Mutating a nanobody against a Vibrio owensii peptidoglycan-binding domain

The target was a peptidoglycan-binding domain-containing protein from Vibrio owensii, possibly just one domain of it. The site was a largely helical surface, with loops at its edges, that mixed charged and hydrophobic side chains.

Target sequence: AMGNEIERATLSVGSRGDDVRELQLALNISPDGVFGSGDTLPALIEYQRDHKLTPDGVCGTSTWRSIECEVYGL

Starting nanobody, numbered sequentially along the chain: QVQLVESGGGLVQAGGSLRLSCAASGYTFSIFAMGWFRQAPGKEREGVAAMSLFTDRALYADSVKGRFTISRDKGKNTVYLQMDSLKPEDTATYYCAARDNSSYDITYNHWGQGTQVTVSS

At the outset, the nanobody's CDR2 lay against target Asp18, Asp19, Arg21 and Glu22, while side chains from all three CDRs gathered around target Leu25 and Tyr72. All structures and changes in binding described here were computed, and none was measured. Each candidate was made from the best design so far, the incumbent, and compared with it. Mutations always refer to the nanobody.

1. R99Y replaced a CDR3 arginine that only grazed target Ala26 and Val71. The candidate was predicted to bind about as tightly as the starting design, which remained the incumbent. Tyr99 packed against Val71, and framework contacts near the target's N-terminus shifted, with no net benefit.

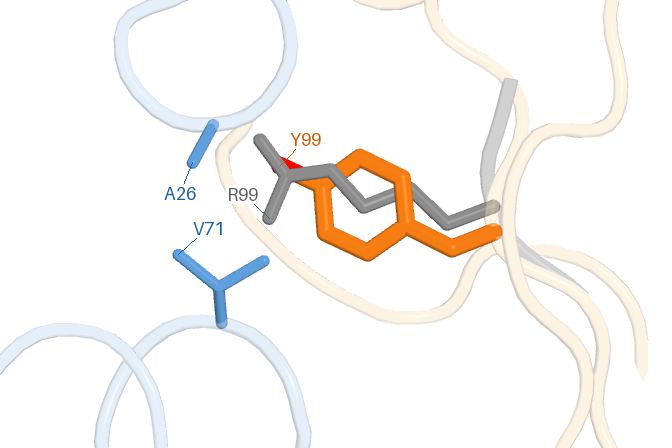
R99Y beside target Ala26 and Val71, with the old side chain in gray, the new one in orange and target residues in blue. The close-ups each come from a single predicted structure, whose polar contacts are dashed; the text counts only contacts that most of the models share.

2. A50L enlarged a CDR2 alanine that rested against target Tyr72. Predicted binding was weaker, and the mutation was dropped. The candidate could not be placed reliably on the target, so any reason is an inference, but there may have been too little room for leucine.

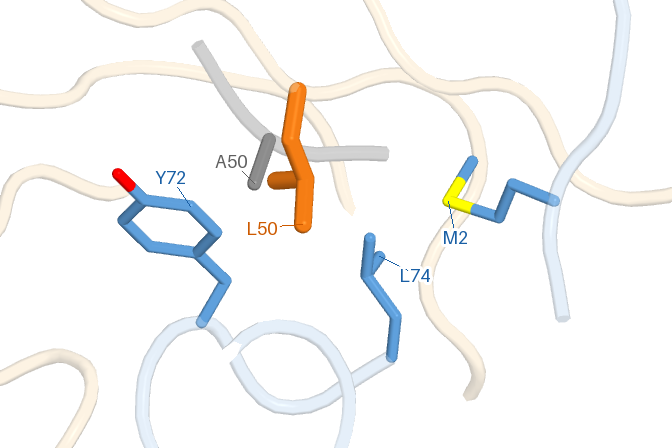
A50L with target Met2, Tyr72 and Leu74.

3. R99W put tryptophan in place of the arginine that brushed target Ala26 and Val71. Predicted binding was essentially unchanged, and the incumbent stayed. Like tyrosine, the new ring reached Val71 to no advantage, while framework Tyr60 lost touch with target Gly3.

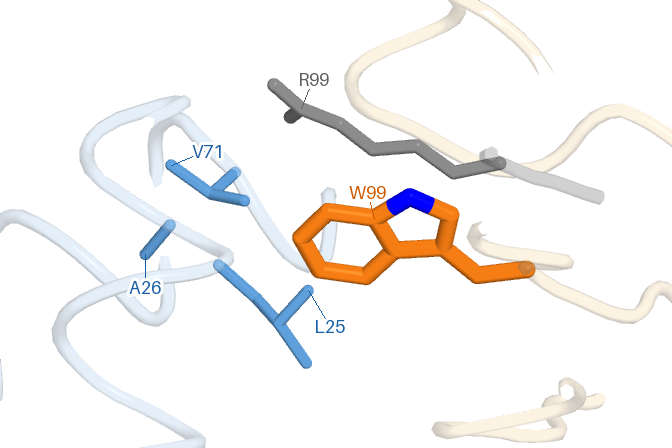
R99W with target Leu25, Ala26 and Val71.

4. Y104L changed a CDR3 tyrosine that had only marginal contact with target Asn28. This candidate was predicted to bind about as well as the incumbent and was not kept. Leucine's contact was just as faint, suggesting that the ring had contributed little.

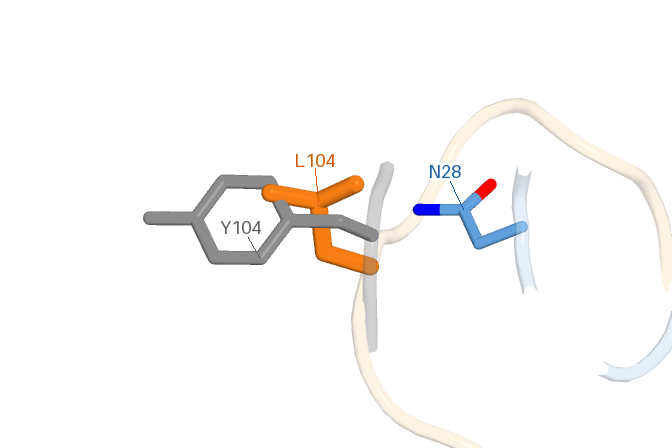
Y104L next to target Asn28.

5. R57G removed a CDR2 side chain that formed a salt bridge with target Asp19 and packed against target Arg8, despite their like charges. The candidate was predicted to bind more weakly and was set aside. No dependable complex emerged. Glycine offers neither charge nor side-chain packing, and it may also have loosened the loop.

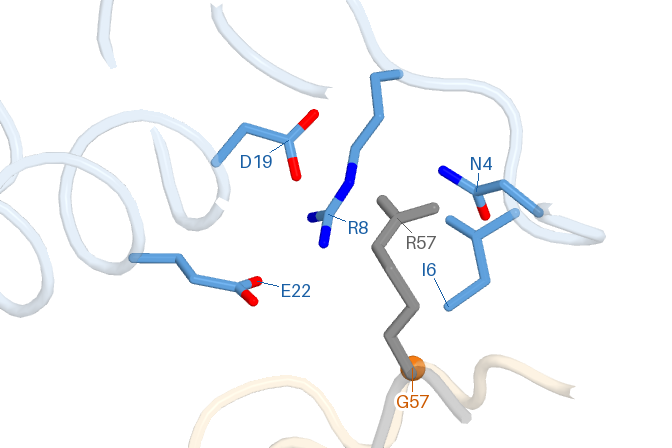
R57G with target Ile6, Arg8, Asp19 and Glu22.

6. F54Q exchanged a CDR2 phenylalanine that lay across target Asp18, Arg21 and Leu25. It was predicted to bind more tightly, and this candidate became the incumbent. Gln54 kept only the packing on Leu25, so added contact did not explain the gain. Perhaps the bulky ring had fitted poorly against this charged stretch of helix.

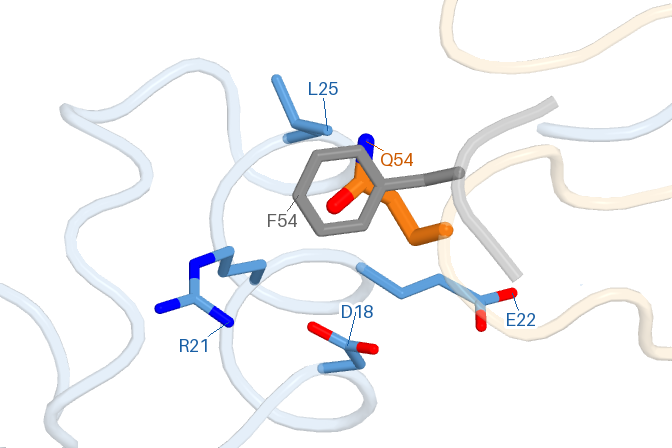
F54Q with target Asp18, Arg21, Glu22 and Leu25.

7. S52W put a large ring at a CDR2 serine lying just within reach of target Glu22 and Tyr72. Weaker binding was predicted, so Ser52 stayed. The candidate's placement was uncertain, plausibly because tryptophan crowded a space suited to a small side chain.

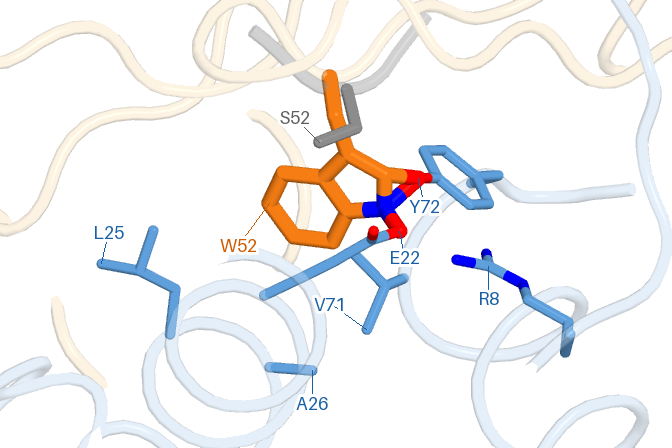
S52W with target Glu22, Leu25, Val71 and Tyr72 among the surrounding residues.

8. A50E introduced an acid at the alanine that touched target Tyr72. The candidate was predicted to bind far more weakly and was discarded. It gave no trustworthy binding geometry. As with leucine, size was a likely problem, here perhaps compounded by burying a negative charge near target Glu68.

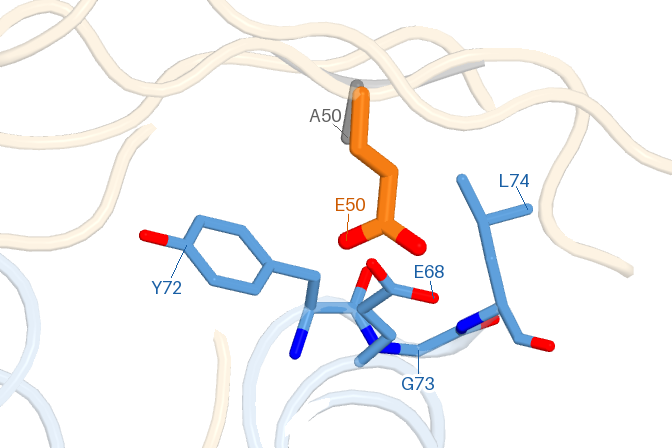
A50E, laid onto the earlier design's pose, with target Glu68, Tyr72, Gly73 and Leu74.

9. R57E reversed the charge of the arginine, which in this incumbent packed against target Arg8 without a steady salt bridge to Asp19. Predicted binding became much weaker, and Arg57 was retained. No convincing complex was found. Although glutamate might have paired with Arg8, the nearby acids Asp19 and Glu22 probably mattered more. Together with the glycine result, this suggested that arginine's length and positive charge suited the spot.

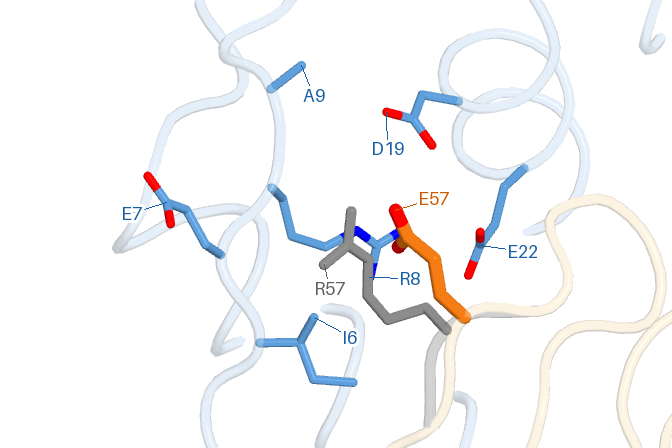
R57E with target Arg8, Asp19 and Glu22 among the residues drawn.

10. F32L trimmed the CDR1 phenylalanine that packed on target Leu25. This candidate was predicted to bind much more weakly, leaving the incumbent in place. Its position on the target was unresolved. Leucine is also hydrophobic, so the ring's size or flat shape was probably what had counted.

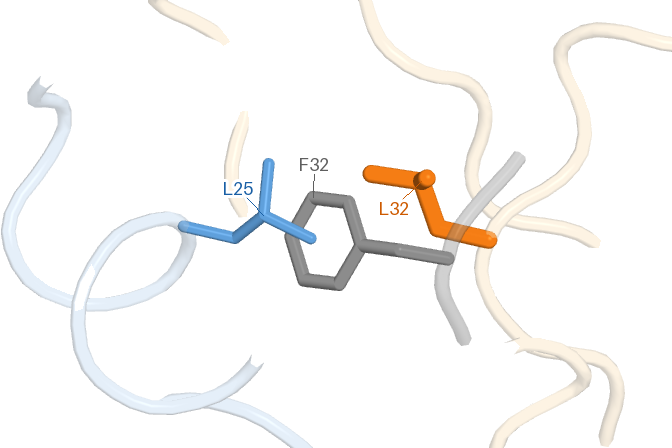
F32L beside target Leu25.

11. R99L replaced the CDR3 arginine, which in the Gln54 incumbent hydrogen-bonded to the backbone of target Val71. The candidate was predicted to bind far more tightly and took over as incumbent. Leu99 packed on both Val71 and Tyr72, although nanobody Ala50 lost its contact with Tyr72. A compact, branched side chain seemed to fit this hydrophobic pair better than arginine or the aromatics, which had reached only Val71. Those rings, however, had been tried before position 54 changed.

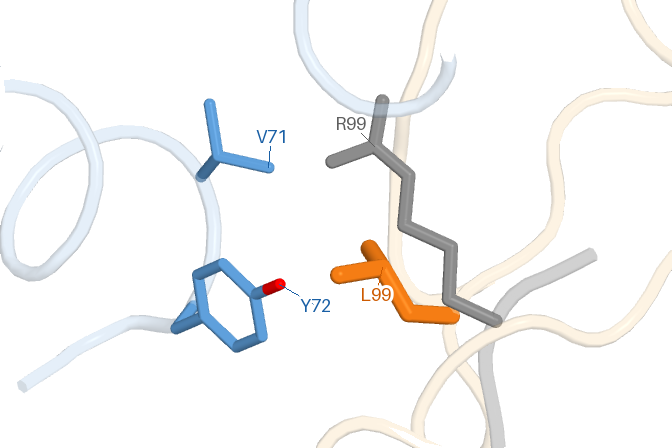
R99L with target Val71 and Tyr72.

12. F32M substituted a flexible chain for the ring on target Leu25. Binding was predicted to be weaker, and Phe32 stayed. Met32 still reached Leu25, while elsewhere nanobody Ile106 gained contact with target Ala26 and nanobody Gln54 lost packing it had by then made on target Glu22. Merely touching Leu25 was apparently not enough, again pointing to the value of a broad, rigid ring.

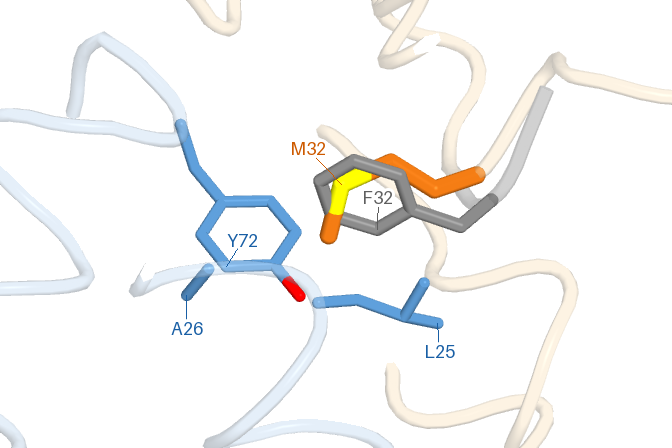
F32M with target Leu25, Ala26 and Tyr72.

13. Y108M replaced a CDR3 tyrosine that both packed against target Tyr72 and hydrogen-bonded to its backbone. Much weaker binding was predicted, and the mutation was rejected. The complex could not be modelled with confidence. Methionine lacks both the ring and the hydroxyl, and this candidate could not show which loss mattered more.

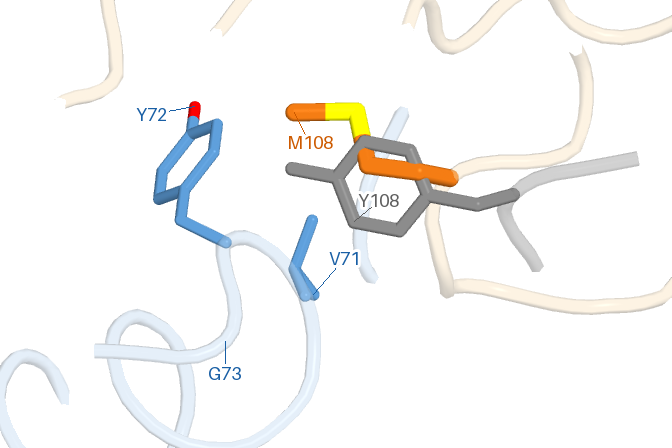
Y108M with target Val71, Tyr72 and Gly73.

14. I106V shortened a CDR3 isoleucine that lay against target Asn28. The prediction showed no real change in binding, so the incumbent stood. Val106 packed on Ala26 as well as Asn28, and either branched side chain seemed adequate.

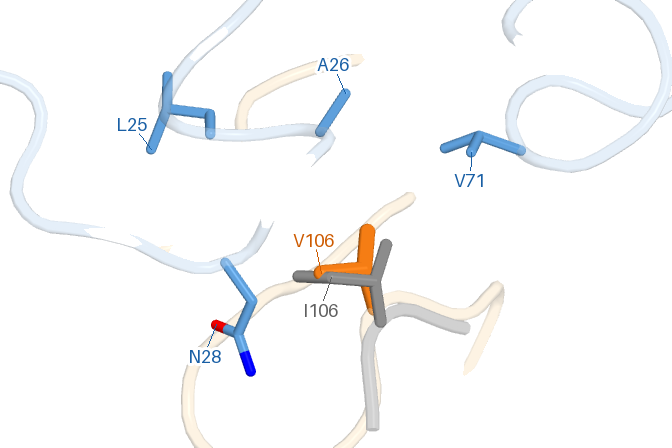
I106V with target Leu25, Ala26, Asn28 and Val71.

15. Q54V changed the CDR2 glutamine, which now packed on target Glu22 and Leu25. The candidate was predicted to bind more tightly and became the incumbent, carrying Val54 forward with Leu99. Valine packed on Asp18 and Arg21 instead. It probably sat snugly on the nonpolar portions of those charged residues, without phenylalanine's bulk or glutamine's flexibility.

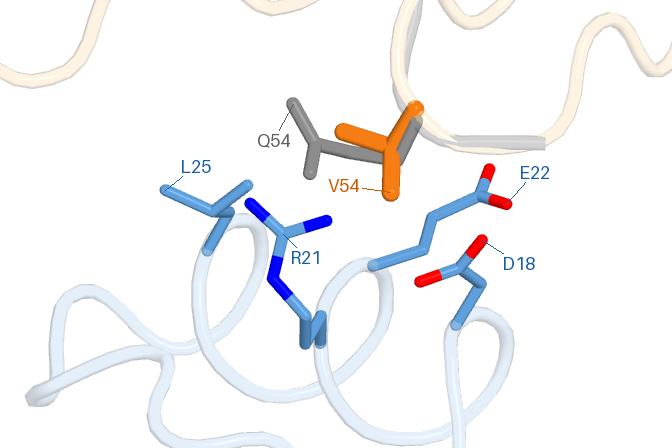
Q54V with target Asp18, Arg21, Glu22 and Leu25.

16. V54N placed a small amide where valine packed on target Asp18 and Arg21. It was predicted to bind more weakly, and valine was kept. Yet Asn54 hydrogen-bonded to Arg21, Glu22 and the backbone of Asp18, and packed on Leu25, while nanobody Phe32 gained contact with target Tyr72. Nanobody Thr55, however, lost its hydrogen bond to Glu22. The new bonds may not have repaid that loss and the cost of stripping water from the amide.

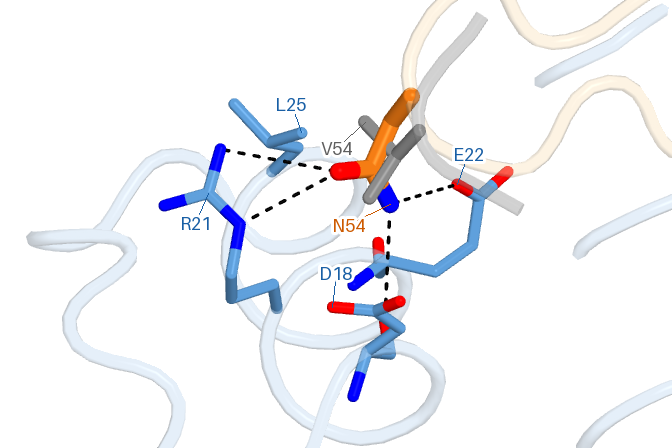
V54N with target Asp18, Arg21, Glu22 and Leu25.

17. D56G removed a CDR2 aspartate that had no persistent contact with the target. Predicted binding stayed about level, and the mutation was not adopted. Glycine made no lasting contact either, as expected for a position outside the interface.

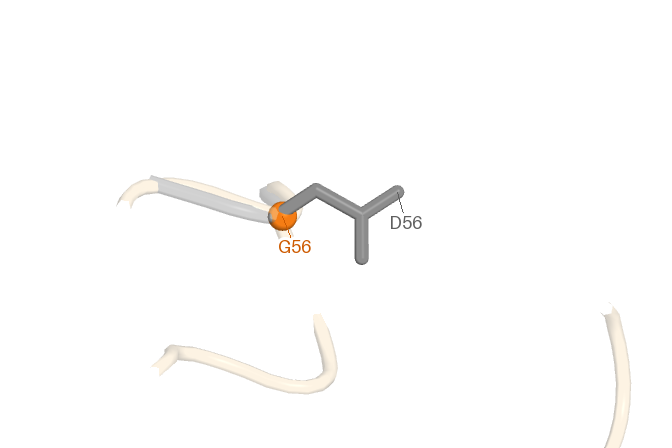
D56G, with no target residue close enough to be drawn.

18. Y104K put lysine at the CDR3 tyrosine, whose backbone by now hydrogen-bonded to target Asn28. The candidate was predicted to bind no more or less tightly to any clear degree, and the incumbent remained. The backbone bond survived, consistent with the side chain mattering little here.

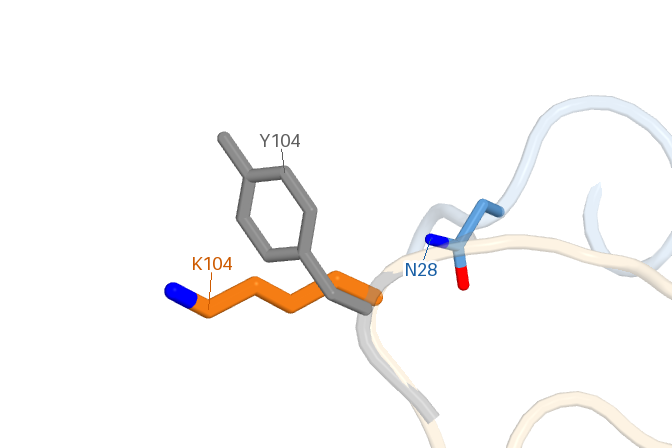
Y104K next to target Asn28.

The best design overall was candidate 15, which differed from the start by F54V/R99L. It was predicted to bind far more tightly than the starting nanobody, through a confidently modelled interface.

Final sequence: QVQLVESGGGLVQAGGSLRLSCAASGYTFSIFAMGWFRQAPGKEREGVAAMSLVTDRALYADSVKGRFTISRDKGKNTVYLQMDSLKPEDTATYYCAALDNSSYDITYNHWGQGTQVTVSS

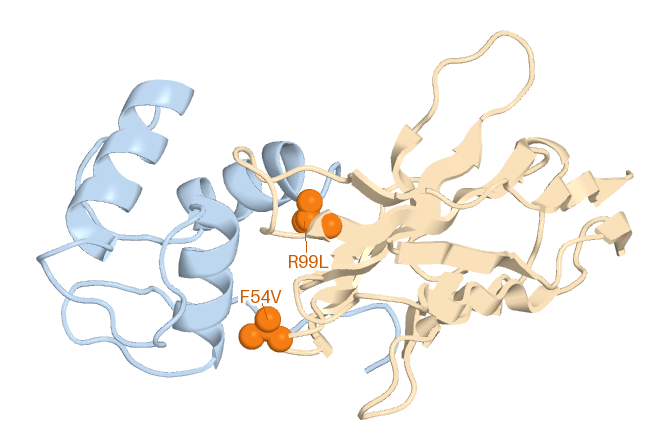
The final complex, with the target in pale blue, the nanobody in pale orange and the side chains that differ from the start as orange spheres.

The predictions favored a binder that fitted closely around the target's hydrophobic residues. On Val71 and Tyr72, that meant leucine at nanobody position 99, supported on Tyr72 by tyrosine at 108 and by the untested Ala33 and Leu59. On target Leu25, it meant phenylalanine at 32, where neither leucine nor methionine served as well.

Along the target's charged helix, the predictions favored a compact valine at 54 against Asp18 and Arg21, with Ser52 and Thr55 supplying hydrogen bonds to Glu22. They also favored arginine at 57, which in the final design packed on target Arg8 and hydrogen-bonded to the backbone of Ile6. Nanobody positions 56, 104 and 106 tolerated the substitutions tried. The changes to avoid were added bulk at 50 or 52, an acid at 50 or 57, glycine at 57, loss of the rings at 32 or 108, and trading the valine at 54 for an amide, even one that made more hydrogen bonds.